# Sequence changes in a minibinder against Cys-tRNA(Pro)/Cys-tRNA(Cys) deacylase

The target is bacterial Cys-tRNA(Pro)/Cys-tRNA(Cys) deacylase: MAKQKETKTNAMRILESLKIPYTHMTYECDEFVDALQIADILSLPYEKVYKTLVTVGSDRGYYVFVIPIARELDLKAAARSVQQKNVEMIHVKDINKVTGYIRGGCTAIGMKKQYVTRIDSTAQQLEKIIVSGGRIGSQLELSPADLARATGAEFASVSTSPSGENASSAHRPLHG

Starting binder: PMRITFEVGWAGEDGEEASEAERRKAAYLLYRRLADLIINAAREKGRPYSRHDRSLLANFREEIEAYEAEVRQ

Co-folded model of the target and the binder:
């Protein structure tokens, strides 16, 4: 008899309702492993792995940005992309209240409210990207166009290379 | 030890809804591809398998063997 399927996340149910193809990966480990470490273990390029960042704008509204995990949010470009004077990252303690997700499991798909969302334009060069599936240890792979459709997002150039040598040297070689 | 599992959603050959059998086959092929990536990476670097490599290869072997046994039925 086949094994029972894992319980679908809210994000997966939304993708299914939209008939969007995706691959769901879950991982479990006896020690904490973050998304960059998972990419290293699986020999995946960091450019394919995206993180979801939530900001508050000058109008006190929330704005969501999906950018490569190894890059930083360009706050000025991000603010311009959503026509705000400025944006700043919300505090980690507020993530659940604003999004309905927990830290380390935040995805742009199926947040509590329909927030204005921008996907970094780097994604347009990729056939598929990997984002959180909405729980710790859950990831989804899907096309950037489909992610934009599922979230109502537009693409914009909103990320920049991390400053300083430390961020880049911590993850420098994937294949040596 | 680390475990990874895959589920493929809405991925039929012609863009229509994939059957359960098609979804299971797609997941099986992913397990095989990832196992090969781990094996080839270790071979190319001339390295023994890491703790995570060994755990994942055992995990993937279980999934591969379960699917292949079912198909032989």

All structures and binding outcomes here are computer predictions, not measurements.

1. Introduced into the starting binder, H52K lowers the predicted affinity. His52, on the binder's second helix, rests against target Ile41. The lysine variant cannot be placed reliably, so its contacts are unknown, but a flexible, charged side chain may suit that hydrophobic neighbor poorly. The starting binder remains the template, the best design so far, on which each variant is built.

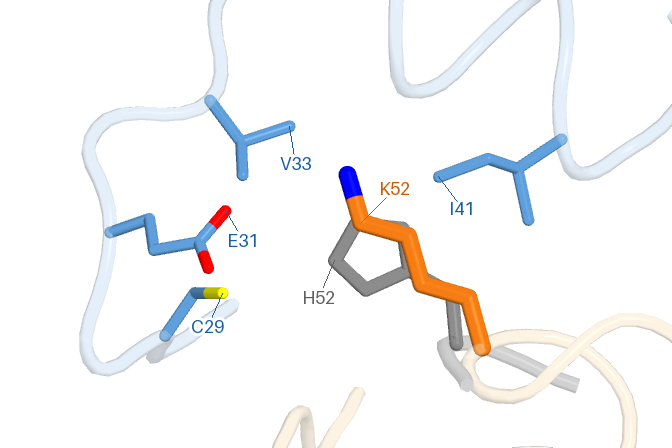
H52K with target Cys29, Glu31, Val33 and Ile41, showing the old side chain in gray, the new one in orange and target residues in blue. Throughout, dashed lines are the polar contacts of just the one model drawn; the text counts only contacts that most of the models share.

2. Against the template, the W10P variant wins on predicted affinity by a wide margin. In the loop after the binder's strand, Trp10 lies against target Lys19, Ile20 and Pro21. Proline meets target Glu16 instead, while binder Ala11 takes over the tryptophan's partners. Proline restricts the backbone, which may hold the loop in a better-fitting shape. W10P is carried forward.

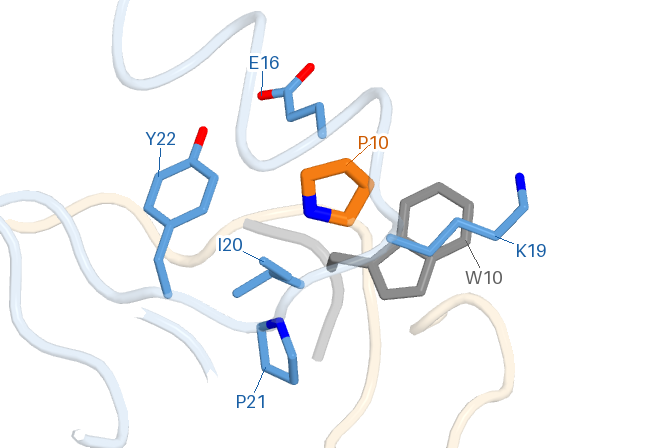
W10P with target Glu16, Lys19, Ile20, Pro21 and Tyr22.

3. The modelled affinity conferred by V8L/E63D trails far behind that of the template. Binder Val8, on the strand, only grazes target Tyr22 and Thr23, and binder Glu63, on the second helix, has no consistent partner. The variant has no dependable pose to explain the loss. Leucine favors strands less than valine does, but neither change is tested alone.

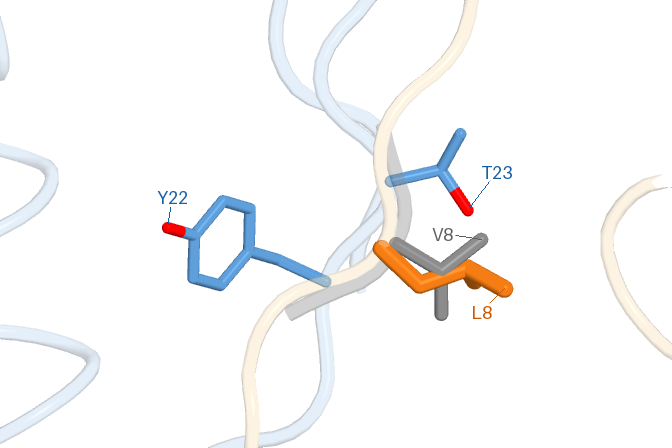
V8L with target Tyr22 and Thr23.

4. Carrying A11Y/D53Q, the binder is predicted to bind more strongly than the template. In the loop, Tyr11 keeps alanine's contact with target Lys19 and trades Ile20 and Pro21 for Glu16. On the second helix, Asp53 hardly reaches target Ile41, whereas the longer, neutral Gln53 leans on it and hydrogen-bonds to its backbone. Either change could account for the gain, and both join the template.

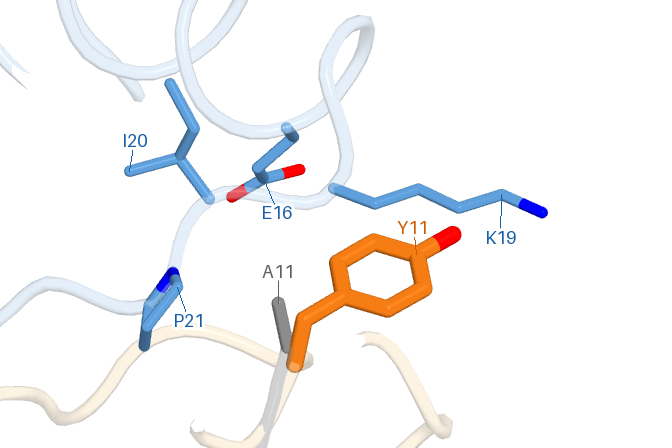
A11Y with target Glu16, Lys19, Ile20 and Pro21.

5. Introduced into the binder, G9L badly compromises the computed affinity. Leucine keeps Gly9's backbone hydrogen bond with target Tyr22 and adds packing against Tyr22 and Glu16. However, binder Pro10 and Tyr11 both lose target Glu16. The added bulk seems to displace its loop neighbors, so glycine stays.

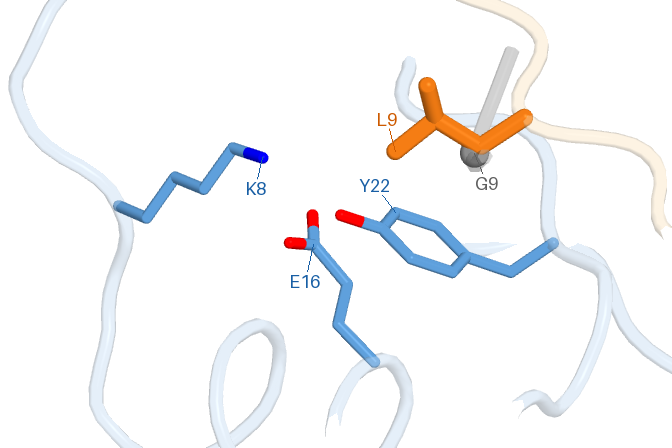
G9L with target Lys8, Glu16 and Tyr22.

6. Against the template, the P1S variant ties on predicted affinity. Binder Pro1 sits against target Asp30, while serine hydrogen-bonds to that residue through its backbone. The exchange looks roughly even, and the template keeps proline.

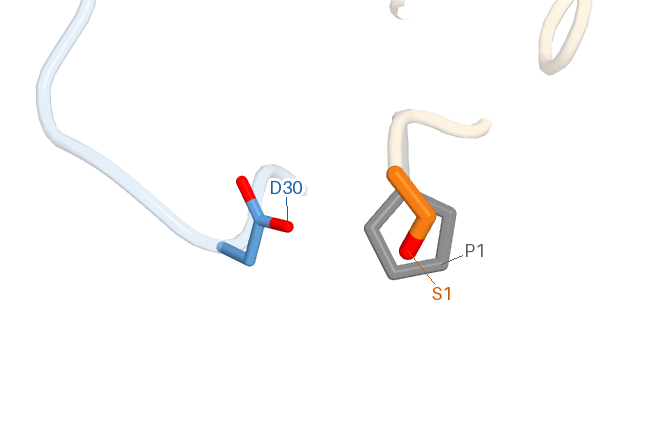
P1S with target Asp30.

7. The affinity expected from H52T trails that of the template. Here binder His52 touches target Ile41 and Glu31 and hydrogen-bonds to the latter. Threonine retains only Ile41. Binder Arg51 also loses its salt bridges to target Asp30 and Glu31, and binder Pro1 leaves Asp30. Threonine may be too short to support this acidic target loop.

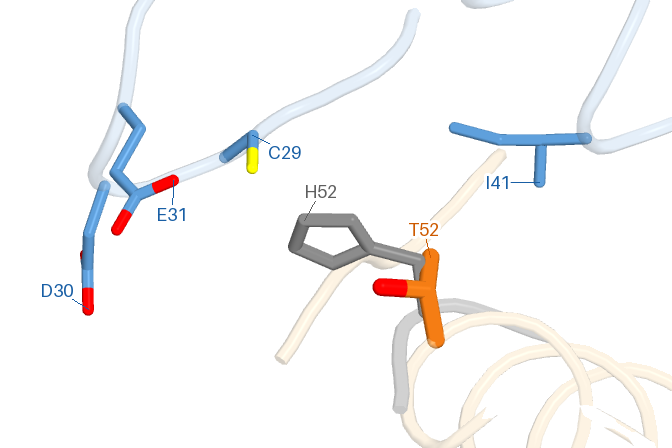
H52T with target Cys29, Asp30, Glu31 and Ile41.

8. Carrying H52L, the binder is predicted to bind about as well as the template. Leucine gives up target Glu31 but keeps Ile41 and adds Cys29, so histidine's hydrogen bond appears replaceable by hydrophobic contact. Taken with lysine and threonine, this suggests that position 52 needs a fairly bulky, uncharged side chain. Histidine stays.

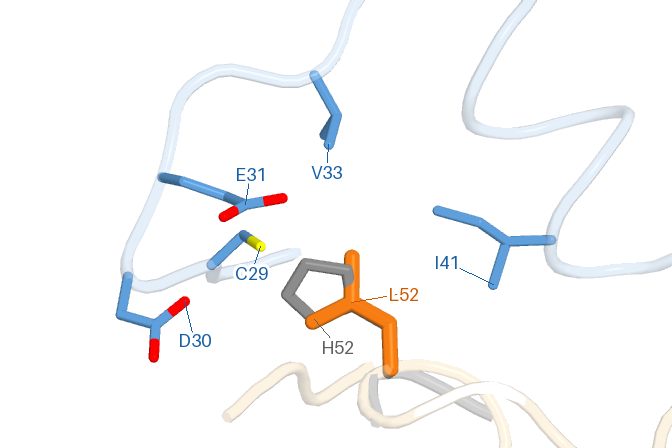
H52L with target Cys29, Asp30, Glu31, Val33 and Ile41.

9. Introduced together, M2R/R3D sharply reduce the modelled affinity. At the start of the binder's strand, Met2 nestles among target Cys29, Val33, Ile38 and Ile41, and binder Arg3 pairs backbones with target Glu28. In the variant, Arg2 leaves that hydrophobic patch and takes over the pairing, while Asp3 sits near the like-charged Glu28. Binder Arg51 loses its salt bridges too. The strand appears to slip, although neither change can be blamed separately.

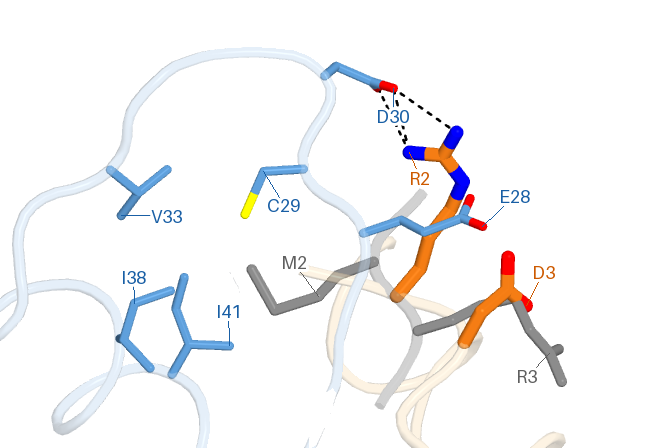
M2R/R3D with target Glu28, Cys29, Asp30, Val33, Ile38 and Ile41.

10. Against the template, the L37K/I38M variant comes out level on computed affinity. On the binder's first helix, Leu37 contacts target Ser43 and Leu44, which lysine only brushes. Binder Met38 meets target Leu42, as the isoleucine does. This edge of the interface seems tolerant, and the template is unchanged.

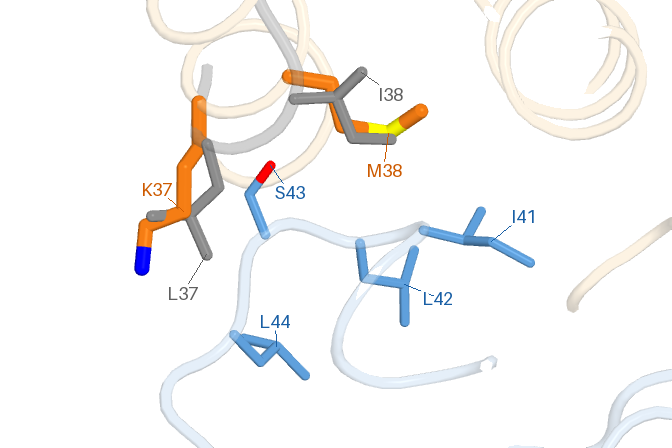
L37K/I38M with target Ile41, Leu42, Ser43 and Leu44.

11. The predicted affinity with L56Q falls far below that of the template. Leu56, on the binder's second helix, only skims target Ile41 and Leu42, and glutamine still skims Ile41, so its direct contacts hardly explain the drop. Contacts shift at binder Pro1, Met2 and Ile4, however, suggesting that leucine helps seat the strand against this hydrophobic surface.

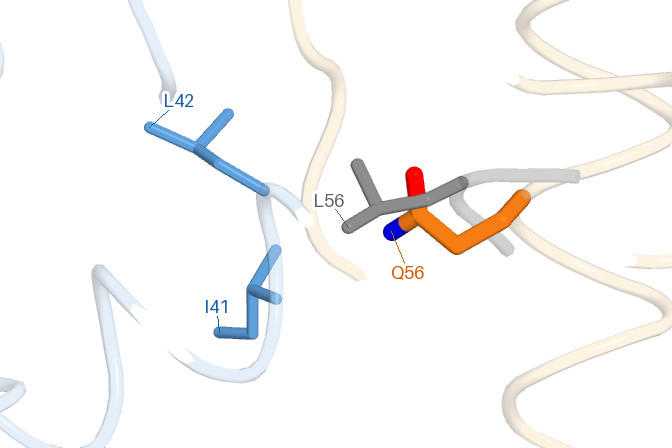
L56Q with target Ile41 and Leu42.

12. Carrying F6V, the binder is expected to bind more tightly than the template. Phe6, on the binder's strand, presses against target Met25, whereas valine makes only glancing contact with Thr23, His24 and Met25. Binder Leu30 now reaches Met25 from the first helix. The smaller side chain may make room for that helix, and valine also suits strands. F6V is carried forward.

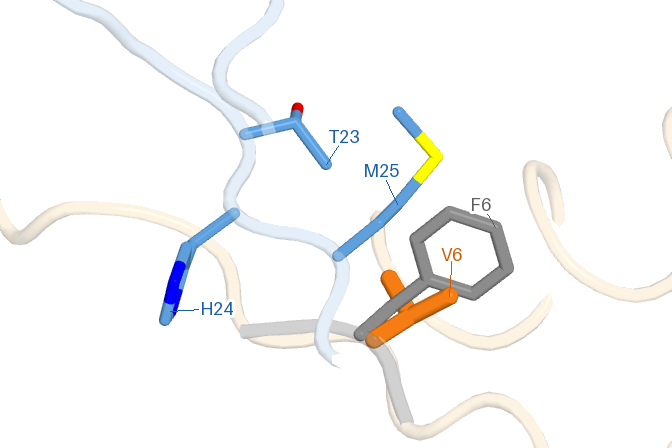
F6V with target Thr23, His24 and Met25.

13. Introduced into the binder, P10V weakens predicted binding. Pro10 touches target Glu16, but valine finds no lasting partner. Although binder Tyr11 gains target Ile20 and Pro21, binder Glu13 loses a salt bridge to target Lys128, and binder Leu30 leaves target Met25. Proline outperforms both valine and tryptophan, consistent with a role in shaping the loop.

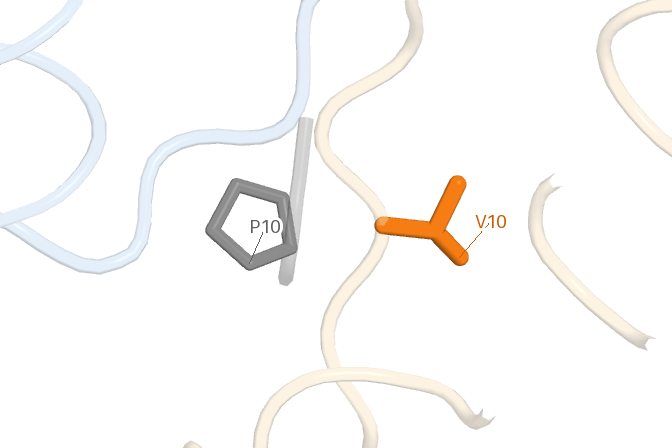
P10V, with the old binder laid onto the new pose and no target residue near enough to draw.

14. Against the template, the E13I variant ties on modelled affinity. Binder Glu13 lies against target Pro21 and forms the salt bridge with Lys128, while isoleucine keeps only a faint contact with Pro21. The bridge apparently adds little, as is common for ion pairs exposed to water. Glutamate stays.

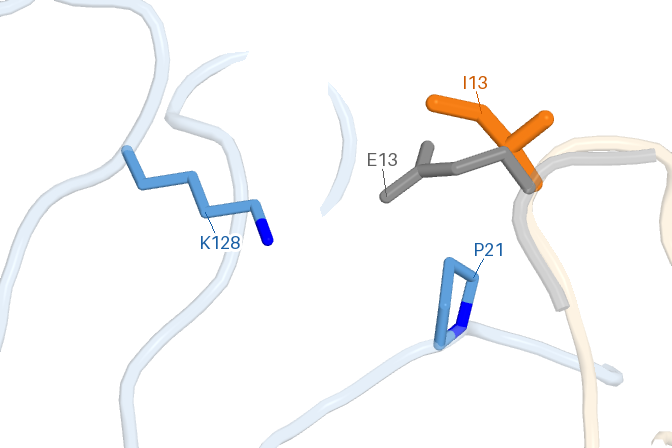
E13I with target Pro21 and Lys128.

15. The computed affinity conferred by E7Y roughly equals that of the template. Binder Glu7 sits against the like-charged target Glu6. Tyrosine instead hydrogen-bonds to target Lys8 and contacts Lys8, Met12, Tyr22 and His24, with no evident benefit. Both residues pair backbones with target His24, which may be what matters here. The change is not kept.

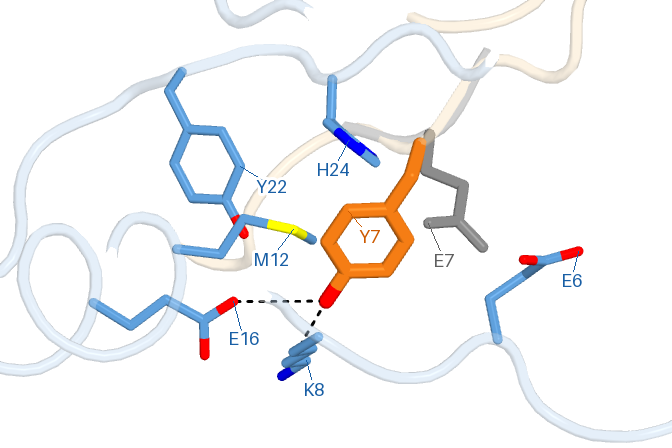
E7Y with target Glu6, Lys8, Met12, Glu16, Tyr22 and His24.

16. Carrying L37Y/I38V, the binder is predicted to be about as strong as the template. Tyr37 keeps leucine's contact with target Leu44, adds Pro45 and hydrogen-bonds to Lys48. Binder Val38 still meets target Leu42, but binder Leu34 loses it. Gains and losses may cancel, and the template stands.

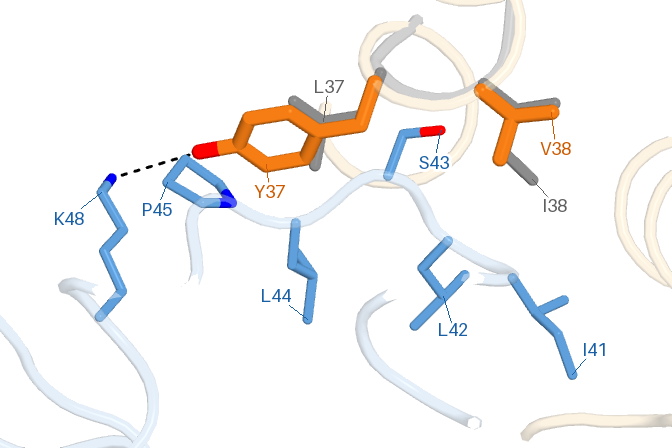
L37Y/I38V with target Ile41, Leu42, Ser43, Leu44, Pro45 and Lys48.

The best design overall is variant 12, which carries F6V/W10P/A11Y/D53Q and ranks far above the start, with a confidently predicted interface.

Final binder: PMRITVEVGPYGEDGEEASEAERRKAAYLLYRRLADLIINAAREKGRPYSRHQRSLLANFREEIEAYEAEVRQ

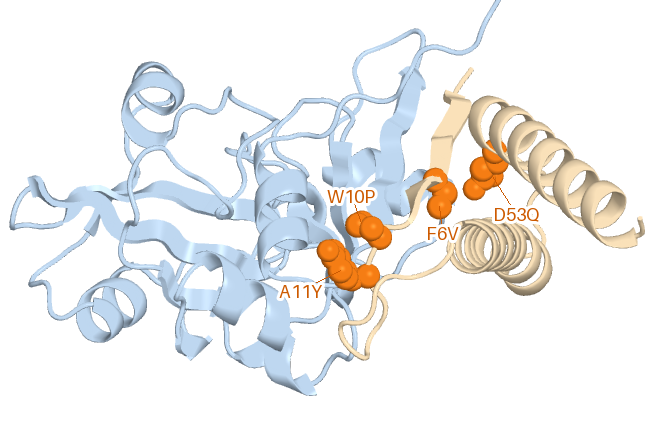
The final complex, with the target in pale blue, the binder in pale orange and side chains that differ from the start as orange spheres.

The predictions favor a binder whose backbone pairs along the target's strand, with binder Arg3, Thr5, Glu7 and Gly9 bonded to target Glu28, Thr26, His24 and Tyr22. Hydrophobic side chains complete the fit: binder Met2 against target Cys29, Val33 and Ile41, binder Ile4 and Leu30 against target Met25, and binder Leu34, Ile38 and Phe60 around target Leu42.

On the binder, they also favor valine over phenylalanine at 6, glycine at 9, proline at 10, histidine or leucine at 52, and leucine at 56. Tyr11 and Gln53 are supported only as a pair. Positions 1, 7, 13, 37 and 38 tolerate the changes tried, but extra contacts there bring no predicted gain.

The predictions argue against bulk at binder position 9, replacing Pro10, a short or positively charged side chain at 52, a polar one at 56, and the combinations M2R/R3D and V8L/E63D.